Our target is a bacterial protein of the DUF3276 family. The site we are looking at combines a strand surface, rich in aromatic and aliphatic side chains, with the protein's N-terminal segment and nearby loops. The binder is a nanobody.

Here is the target: MNVKNLTKGLKYKGEAEGKRQTYYVFEGSGYYFVISFKKNDPNTGNFNVVESDAVEYVLKKFSGSNGITAKDVFKASSKTRYFYGDLEALNVLYVLVATNRAKVDGRYKSMALYFNIK

And here is the starting nanobody: EVQLVESGGGLVQPGGSLRLSCAASGFTFSRYNMSWVRQAPGKGLEWVATIVYVLGLTDYVDSVKGRFTISRDNAKKSLYLQMNSLRAEDTAVYYCARNRGNLDNFDYRGQGTLVTVSS

Folding the sequences together gives this model.
Amino acid sequence: MNVKNLTKGLKYKGEAEGKRQTYYVFEGSGYYFVISFKKNDPNTGNFNVVESDAVEYVLKKFSGSNGITAKDVFKASSKTRYFYGDLEALNVLYVLVATNRAKVDGRYKSMALYFNIK
Amino acid sequence: EVQLVESGGGLVQPGGSLRLSCAASGFTFSRYNMSWVRQAPGKGLEWVATIVYVLGLTDYVDSVKGRFTISRDNAKKSLYLQMNSLRAEDTAVYYCARNRGNLDNFDYRGQGTLVTVSS
Repeated sequence: MNVKNLTKGLKYKGEAEGKRQTYYVFEGSGYYFVISFKKNDPNTGNFNVVESDAVEYVLKKFSGSNGITAKDVFKASSKTRYFYGDLEALNVLYVLVATNRAKVDGRYKSMALYFNIK
Repeated sequence: EVQLVESGGGLVQPGGSLRLSCAASGFTFSRYNMSWVRQAPGKGLEWVATIVYVLGLTDYVDSVKGRFTISRDNAKKSLYLQMNSLRAEDTAVYYCARNRGNLDNFDYRGQGTLVTVSS
């Protein structure tokens, strides 16, 4: 499987550094796509779909917040239809980083990533 | 309980066509990427095709490009594989598989349907 083939026709938006790998973000018709590649196989990896509405919701709700995690975003959004878990919230945060609307706060030494939302 | 049930396999001559179906239940089908994988006699599993649950984004293993078409119907909770110009090397058990996030990670697959391409 070649993850790059799935992105043909999508607009590249940028990248975000995760704990173990870089995530690449693309956009198409109401969605973002968060992809990564396996270290030793550049043709396979993660391909996650993110709704643009979920990105805008998180940005509006958490603008100006510092030191937040995907778990914080998921818990605060529990009454919405956007997320079933931390992973979906994490992918939204990666979209915000890739589009320069958030940064990873590298000062935390933890299994979780911490984000500062602009 | 997640269930995936494949159908449509059978015996076909080289150059022929088959359409495989997969009926999904026990999860929100419209929110998952789906794949077809296959296992030829005496061989390991081979990824065949993947379809993303939005925008009709697809990819195929090189050996089937231009001959096979993956499609889905979210309202019917069904996945399809249209196989044209079949060759002997396409002989395999075909499995419907669910992806989540990691495209090489299938958390569920069905029982399979046998496709035999033979004169």

Residues are numbered sequentially along each chain, not by an antibody scheme. Every structure and every effect on binding we discuss comes from computation rather than experiment.

At the start, the nanobody's CDR2 lies across the target's Y31, F33, F47 and V49, its CDR3 runs alongside target G45 to F47, and its CDR1 reaches target E51. Each step makes one replacement in the parent sequence, meaning the best design so far, and is judged against it.

We begin in CDR3 with D104H, replacing an aspartate that forms a salt bridge with the target's K38. Predicted binding is reduced. The histidine rests against target T44, but the salt bridge is gone, and a mostly neutral ring is probably a poor substitute for a negative charge beside a lysine. We keep the aspartate.

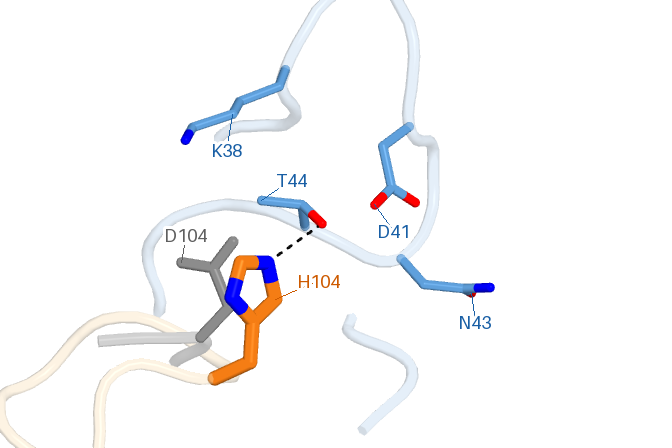
D104H is shown with the old side chain in gray, the new one in orange, and target residues K38, D41, N43 and T44 in blue. In every panel, a dashed line is a polar contact in that particular model; a bond that most other predictions lack is treated as absent in the text.

In CDR2, L55 lies against the target's G28, Y31 and F33, and L55E puts a glutamate there. This is predicted to impair binding severely, and the nanobody can no longer be placed on the target with confidence. The likely cost is taking a charge out of water and pressing it against aromatic rings.

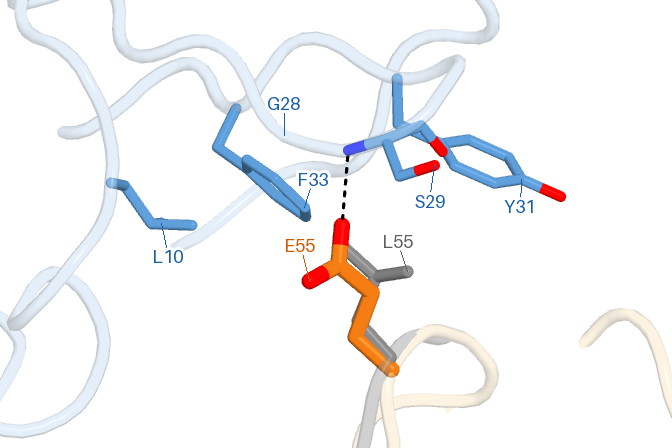
L55E appears with target residues G28, Y31 and F33.

L55G takes the same leucine off target G28, Y31 and F33 and leaves no side chain at all. Predicted binding is greatly reduced, with no reliable structure to inspect. Glycine presumably leaves the aromatic patch uncovered, and it may also loosen the loop.

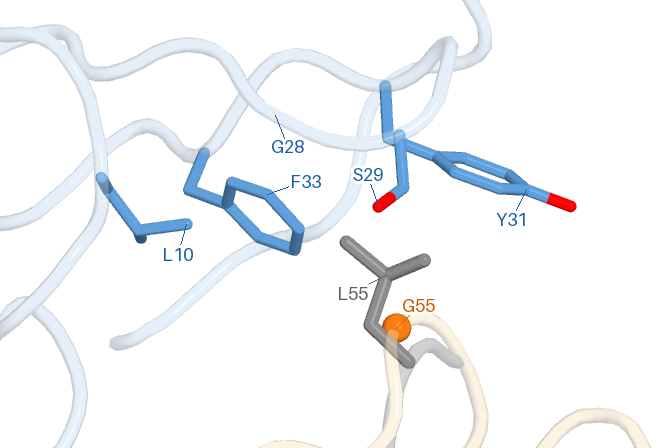
Target residues G28, Y31 and F33 are drawn around L55G.

Nearby, the nanobody's V52 touches target L6 and F47. V52L lengthens it by a carbon while keeping it hydrophobic. The replacement is predicted to impair binding sharply, and the binding geometry becomes uncertain. Perhaps the space between these target residues fits a compact, beta-branched valine and little more.

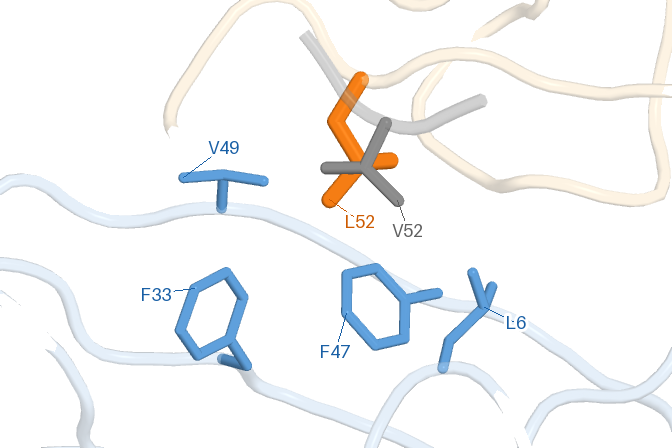
V52L is seen beside target L6, F33, F47 and V49.

Over in CDR1, R31 makes a salt bridge with the target's E51, and R31K exchanges one positive side chain for another. Predicted binding is essentially unchanged. Lysine makes the same salt bridge, which suggests that arginine's particular shape is not needed here. The parent sequence stays as it is.

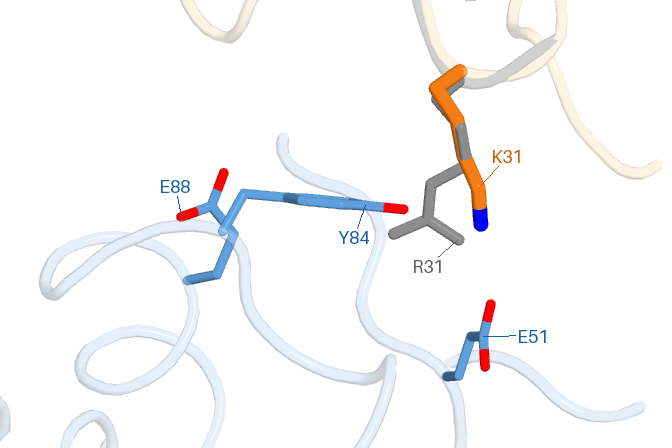
R31K is drawn with target E51, Y84 and E88.

Also in CDR1, N33 only grazes the target's F47 and V49. N33D turns its amide into a carboxylate of nearly the same shape. Here predicted binding is reduced, and no dependable complex emerges. With size held constant, the likely trouble is a negative charge next to hydrophobic side chains and backbone carbonyls.

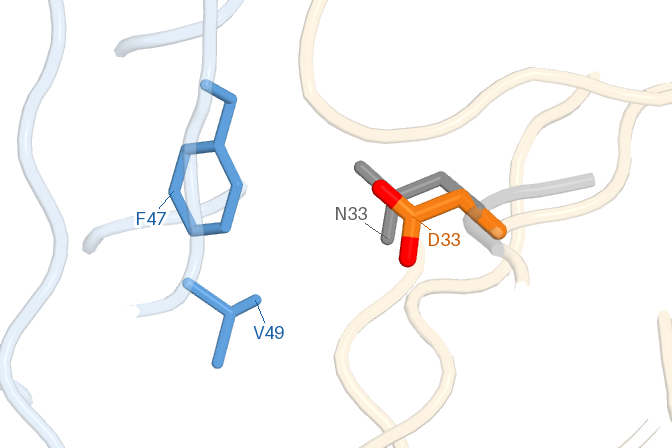
N33D appears next to target F47 and V49.

We return to the leucine that covers target G28, Y31 and F33 with L55N, which offers a neutral, polar side chain of similar size. Predicted binding is strongly reduced, and the nanobody's placement is unresolved. So removing the charge does not rescue a polar residue here, and the patch seems to prefer a hydrocarbon partner.

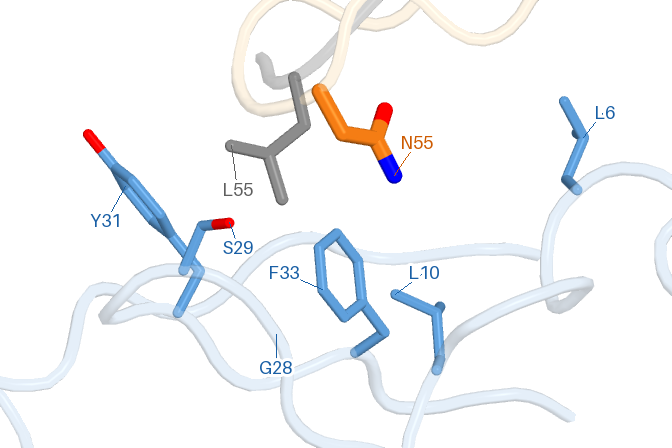
L55N is shown among target residues including G28, Y31 and F33.

Its neighbor in the nanobody, V54, nestles against target Y31, F33 and V49. V54M substitutes a longer, more flexible hydrophobic chain. This step is predicted to impair binding heavily, and it yields no trustworthy contacts. One reading is that valine already fills the available room.

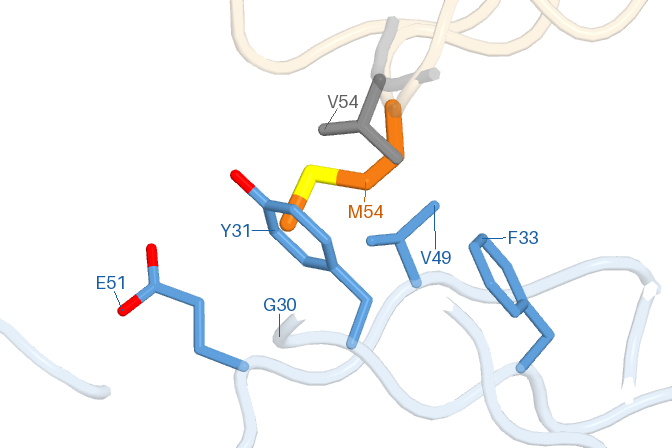
V54M, laid onto the parent sequence's pose, is shown with target Y31, F33 and V49.

Y53D replaces a CDR2 tyrosine that leans on the target's V49. Predicted binding is greatly reduced, and the model settles on no convincing arrangement. Aspartate both removes a broad ring and brings a charge toward a nonpolar residue, and either could be responsible.

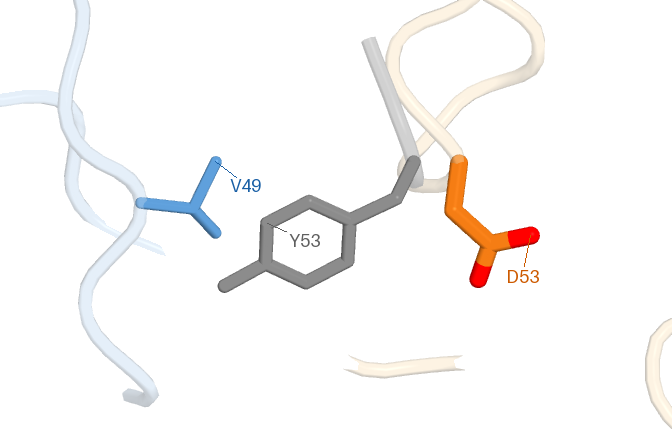
Y53D is drawn with target V49.

In CDR3, L103 touches target M1 and F47, while its backbone hydrogen-bonds to that of target G45. L103F makes the side chain aromatic, and predicted binding is reduced. Yet the phenylalanine keeps those contacts and also reaches target L6. Elsewhere, the nanobody's L55 picks up target S29, and its N102 trades a backbone hydrogen bond with target N46 for another hydrogen bond to that residue. These contacts do not explain the loss, and they remind us that touching more need not mean fitting better.

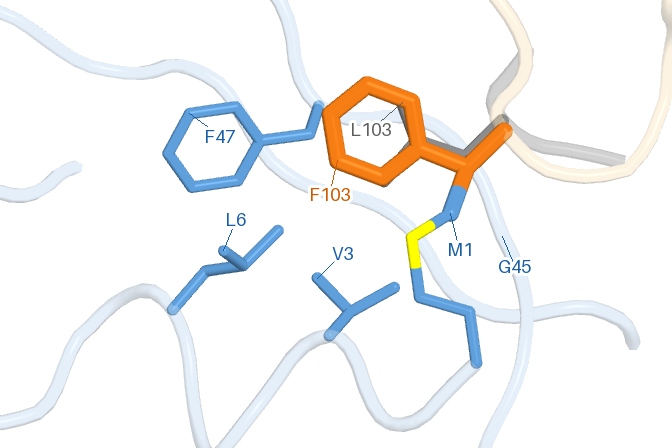
L103F appears with target M1, V3, L6, G45 and F47.

Now consider V54W, which puts the largest side chain where valine meets target Y31, F33 and V49. It is predicted to impair binding severely, leaving the geometry in doubt. Methionine and tryptophan are both hydrophobic and both larger than valine, so crowding is a plausible common cause.

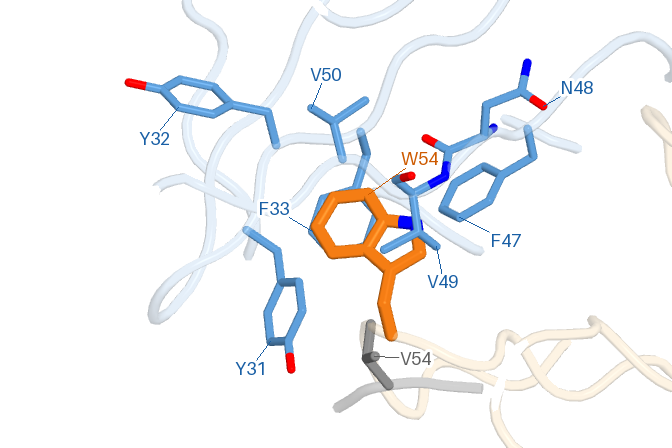
V54W, overlaid on the parent sequence's pose, is seen with target Y31, F33, F47 and V49.

The nanobody's L57 sits against target F33 and F47, and L57Y gives it a ring tipped with a hydroxyl. Predicted binding is sharply reduced, with no well-defined complex. An aromatic surface does not automatically welcome another aromatic residue, and tyrosine may be too long or too rigid for this spot.

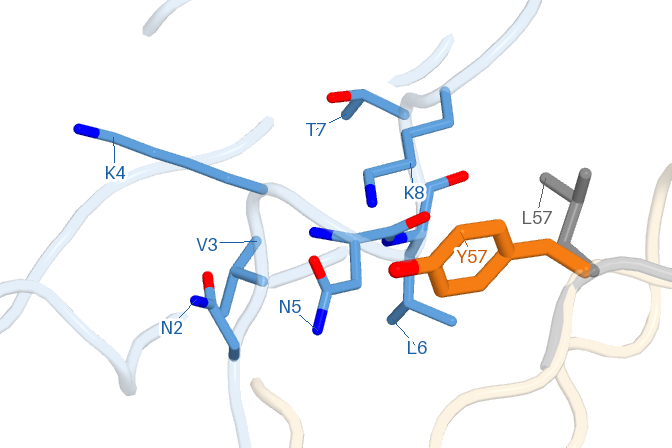
L57Y, placed on the parent sequence's pose, is shown with target residues N2 through K8.

With the starting design still our parent sequence, N33M replaces the CDR1 asparagine that just brushes target F47 and V49. Predicted binding is improved. Methionine settles against target F47, while the nanobody's L103 gains contact with target V3 and L6 and its T50 loses contact with target M1. A longer, uncharged side chain probably fills space that asparagine leaves open. This design becomes the parent sequence.

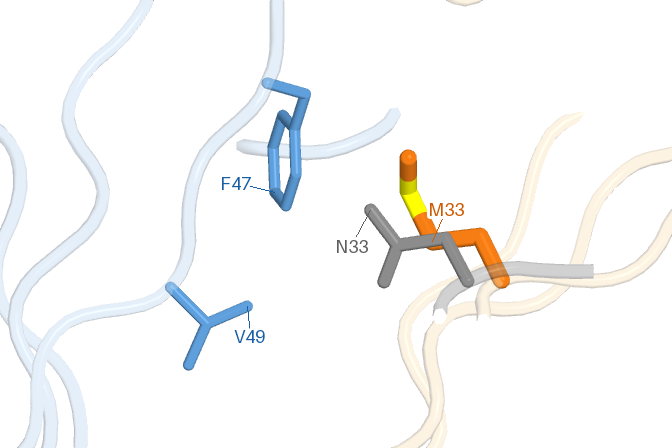
N33M is drawn beside target F47 and V49.

On this new background comes D104H, where the aspartate both pairs with target K38 and touches target T44. The replacement is predicted to impair binding, as it is in the starting design. Histidine stays against T44 and even hydrogen-bonds to it, but that apparently does not repay the lost salt bridge.

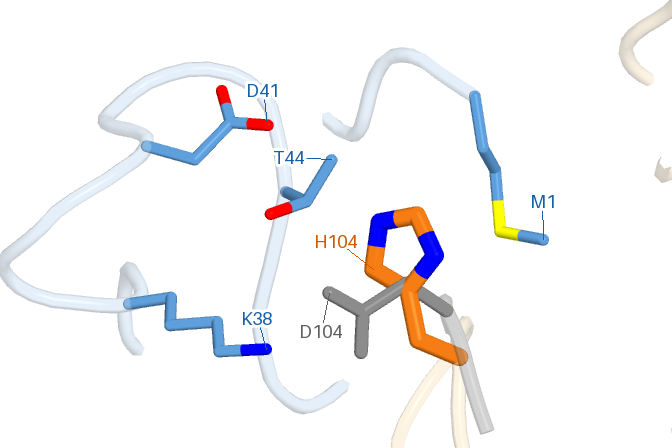
D104H is shown with target M1, K38, D41 and T44.

Next, M33H exchanges the methionine resting on target F47 for a histidine. Predicted binding is improved over the methionine design. The histidine hydrogen-bonds to the backbone of F47. Meanwhile the nanobody's L55 gains contact with target S29 and its L57 with target F47, and its L103 lets go of target V3 and L6. Both methionine and histidine reach farther than asparagine or aspartate and carry no negative charge, and histidine's further advantage may lie in satisfying a backbone polar group. We carry H33 forward in the parent sequence.

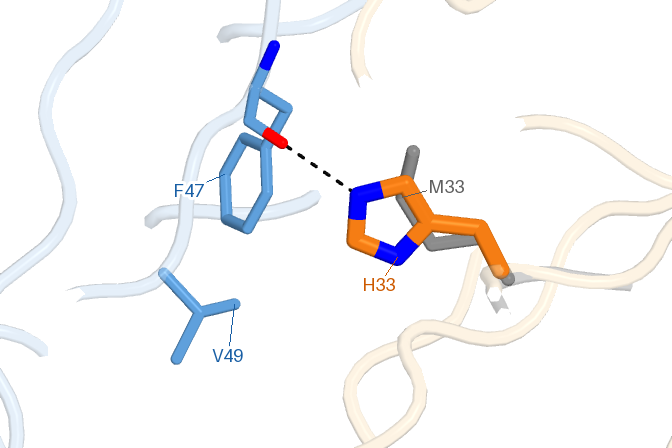
M33H appears alongside target F47 and V49.

In CDR2, D59 hydrogen-bonds to the backbone of target N2 and to target N5, and lies against N5 and L6. D59K reverses its charge. Predicted binding is greatly reduced, and no credible placement remains. A short carboxylate is well suited to accepting hydrogen bonds near the start of a helix, and lysine, a longer donor, probably cannot take over that role.

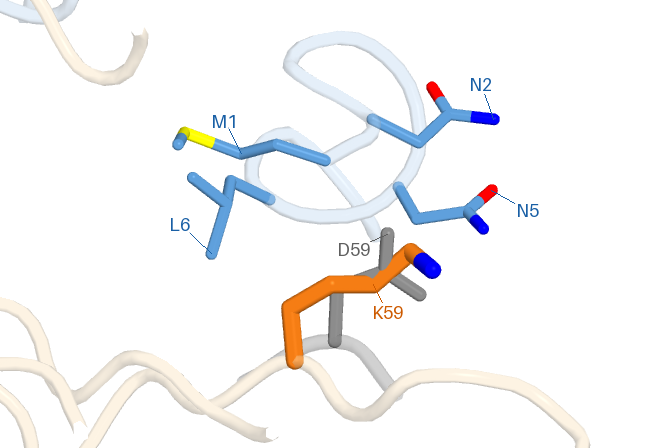
D59K is seen with target M1, N2, N5 and L6.

L55F enlarges the nanobody leucine that now touches target G28, S29, Y31 and F33. This is predicted to impair binding strongly. The phenylalanine keeps G28 and S29 and reaches target L10, but it loses Y31 and F33. Taken with glutamate, glycine and asparagine, this suggests that the position needs leucine's shape as well as its nonpolar character.

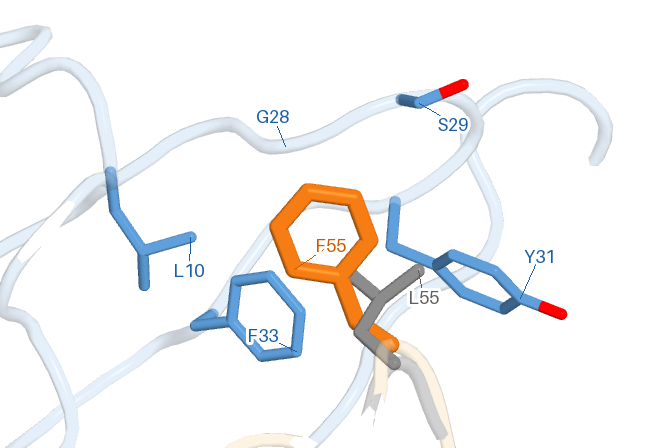
L55F is drawn with target L10, G28, S29, Y31 and F33.

D59R puts arginine in place of the aspartate that engages target N2, N5 and L6. Predicted binding is severely reduced, and the complex cannot be modelled reliably. Like lysine, arginine is long, positive and a hydrogen-bond donor, so the same mismatch probably applies.

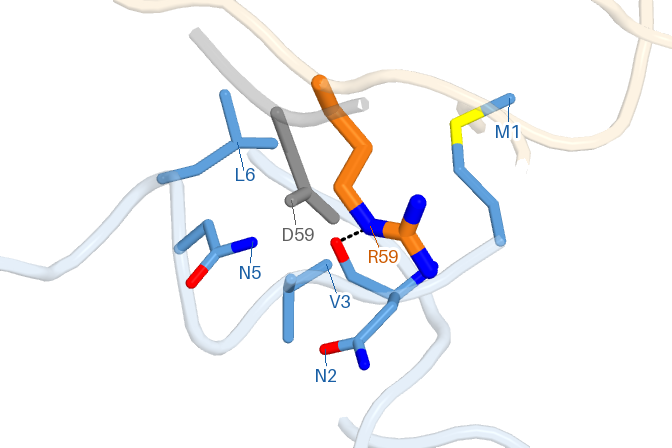
D59R appears with target M1, N2, V3, N5 and L6.

The best design overall therefore differs from the start only by N33H, reached by way of methionine. Its predicted binding is greatly improved over the starting nanobody, although the modelled interface is only moderately confident. In that model the nanobody's R31 hydrogen-bonds to and rests on target Y84 instead of pairing with E51, and its R100 forms a salt bridge with target E88.

Here is its sequence: EVQLVESGGGLVQPGGSLRLSCAASGFTFSRYHMSWVRQAPGKGLEWVATIVYVLGLTDYVDSVKGRFTISRDNAKKSLYLQMNSLRAEDTAVYYCARNRGNLDNFDYRGQGTLVTVSS

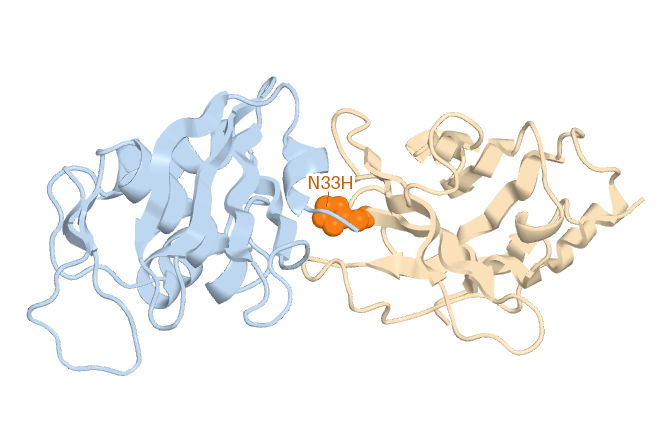
The whole final complex shows the target in pale blue and the nanobody in pale orange, with the changed side chain, H33, as orange spheres.

So what does this target want from a binder? The predictions favor a closely fitted hydrophobic CDR2, with V52, Y53, V54, L55 and L57 covering the target's L6, Y31, F33, F47 and V49. In CDR3 they favor leucine over phenylalanine at 103, in a stretch whose backbone hydrogen-bonds to target G45 and F47. At binder position 33 they favor a side chain that reaches target F47, best of all a histidine that bonds to its backbone. Around that core, they favor aspartate at binder position 59 for target N2 and N5, and aspartate at 104 for target K38, while binder position 31 accepts arginine or lysine.

What the predictions tell us to avoid in the binder is extra bulk at 52, 54, 55 or 57, a polar or missing side chain at 55, a negative charge at 33 or 53, a positive one at 59, and giving up the charge at 104.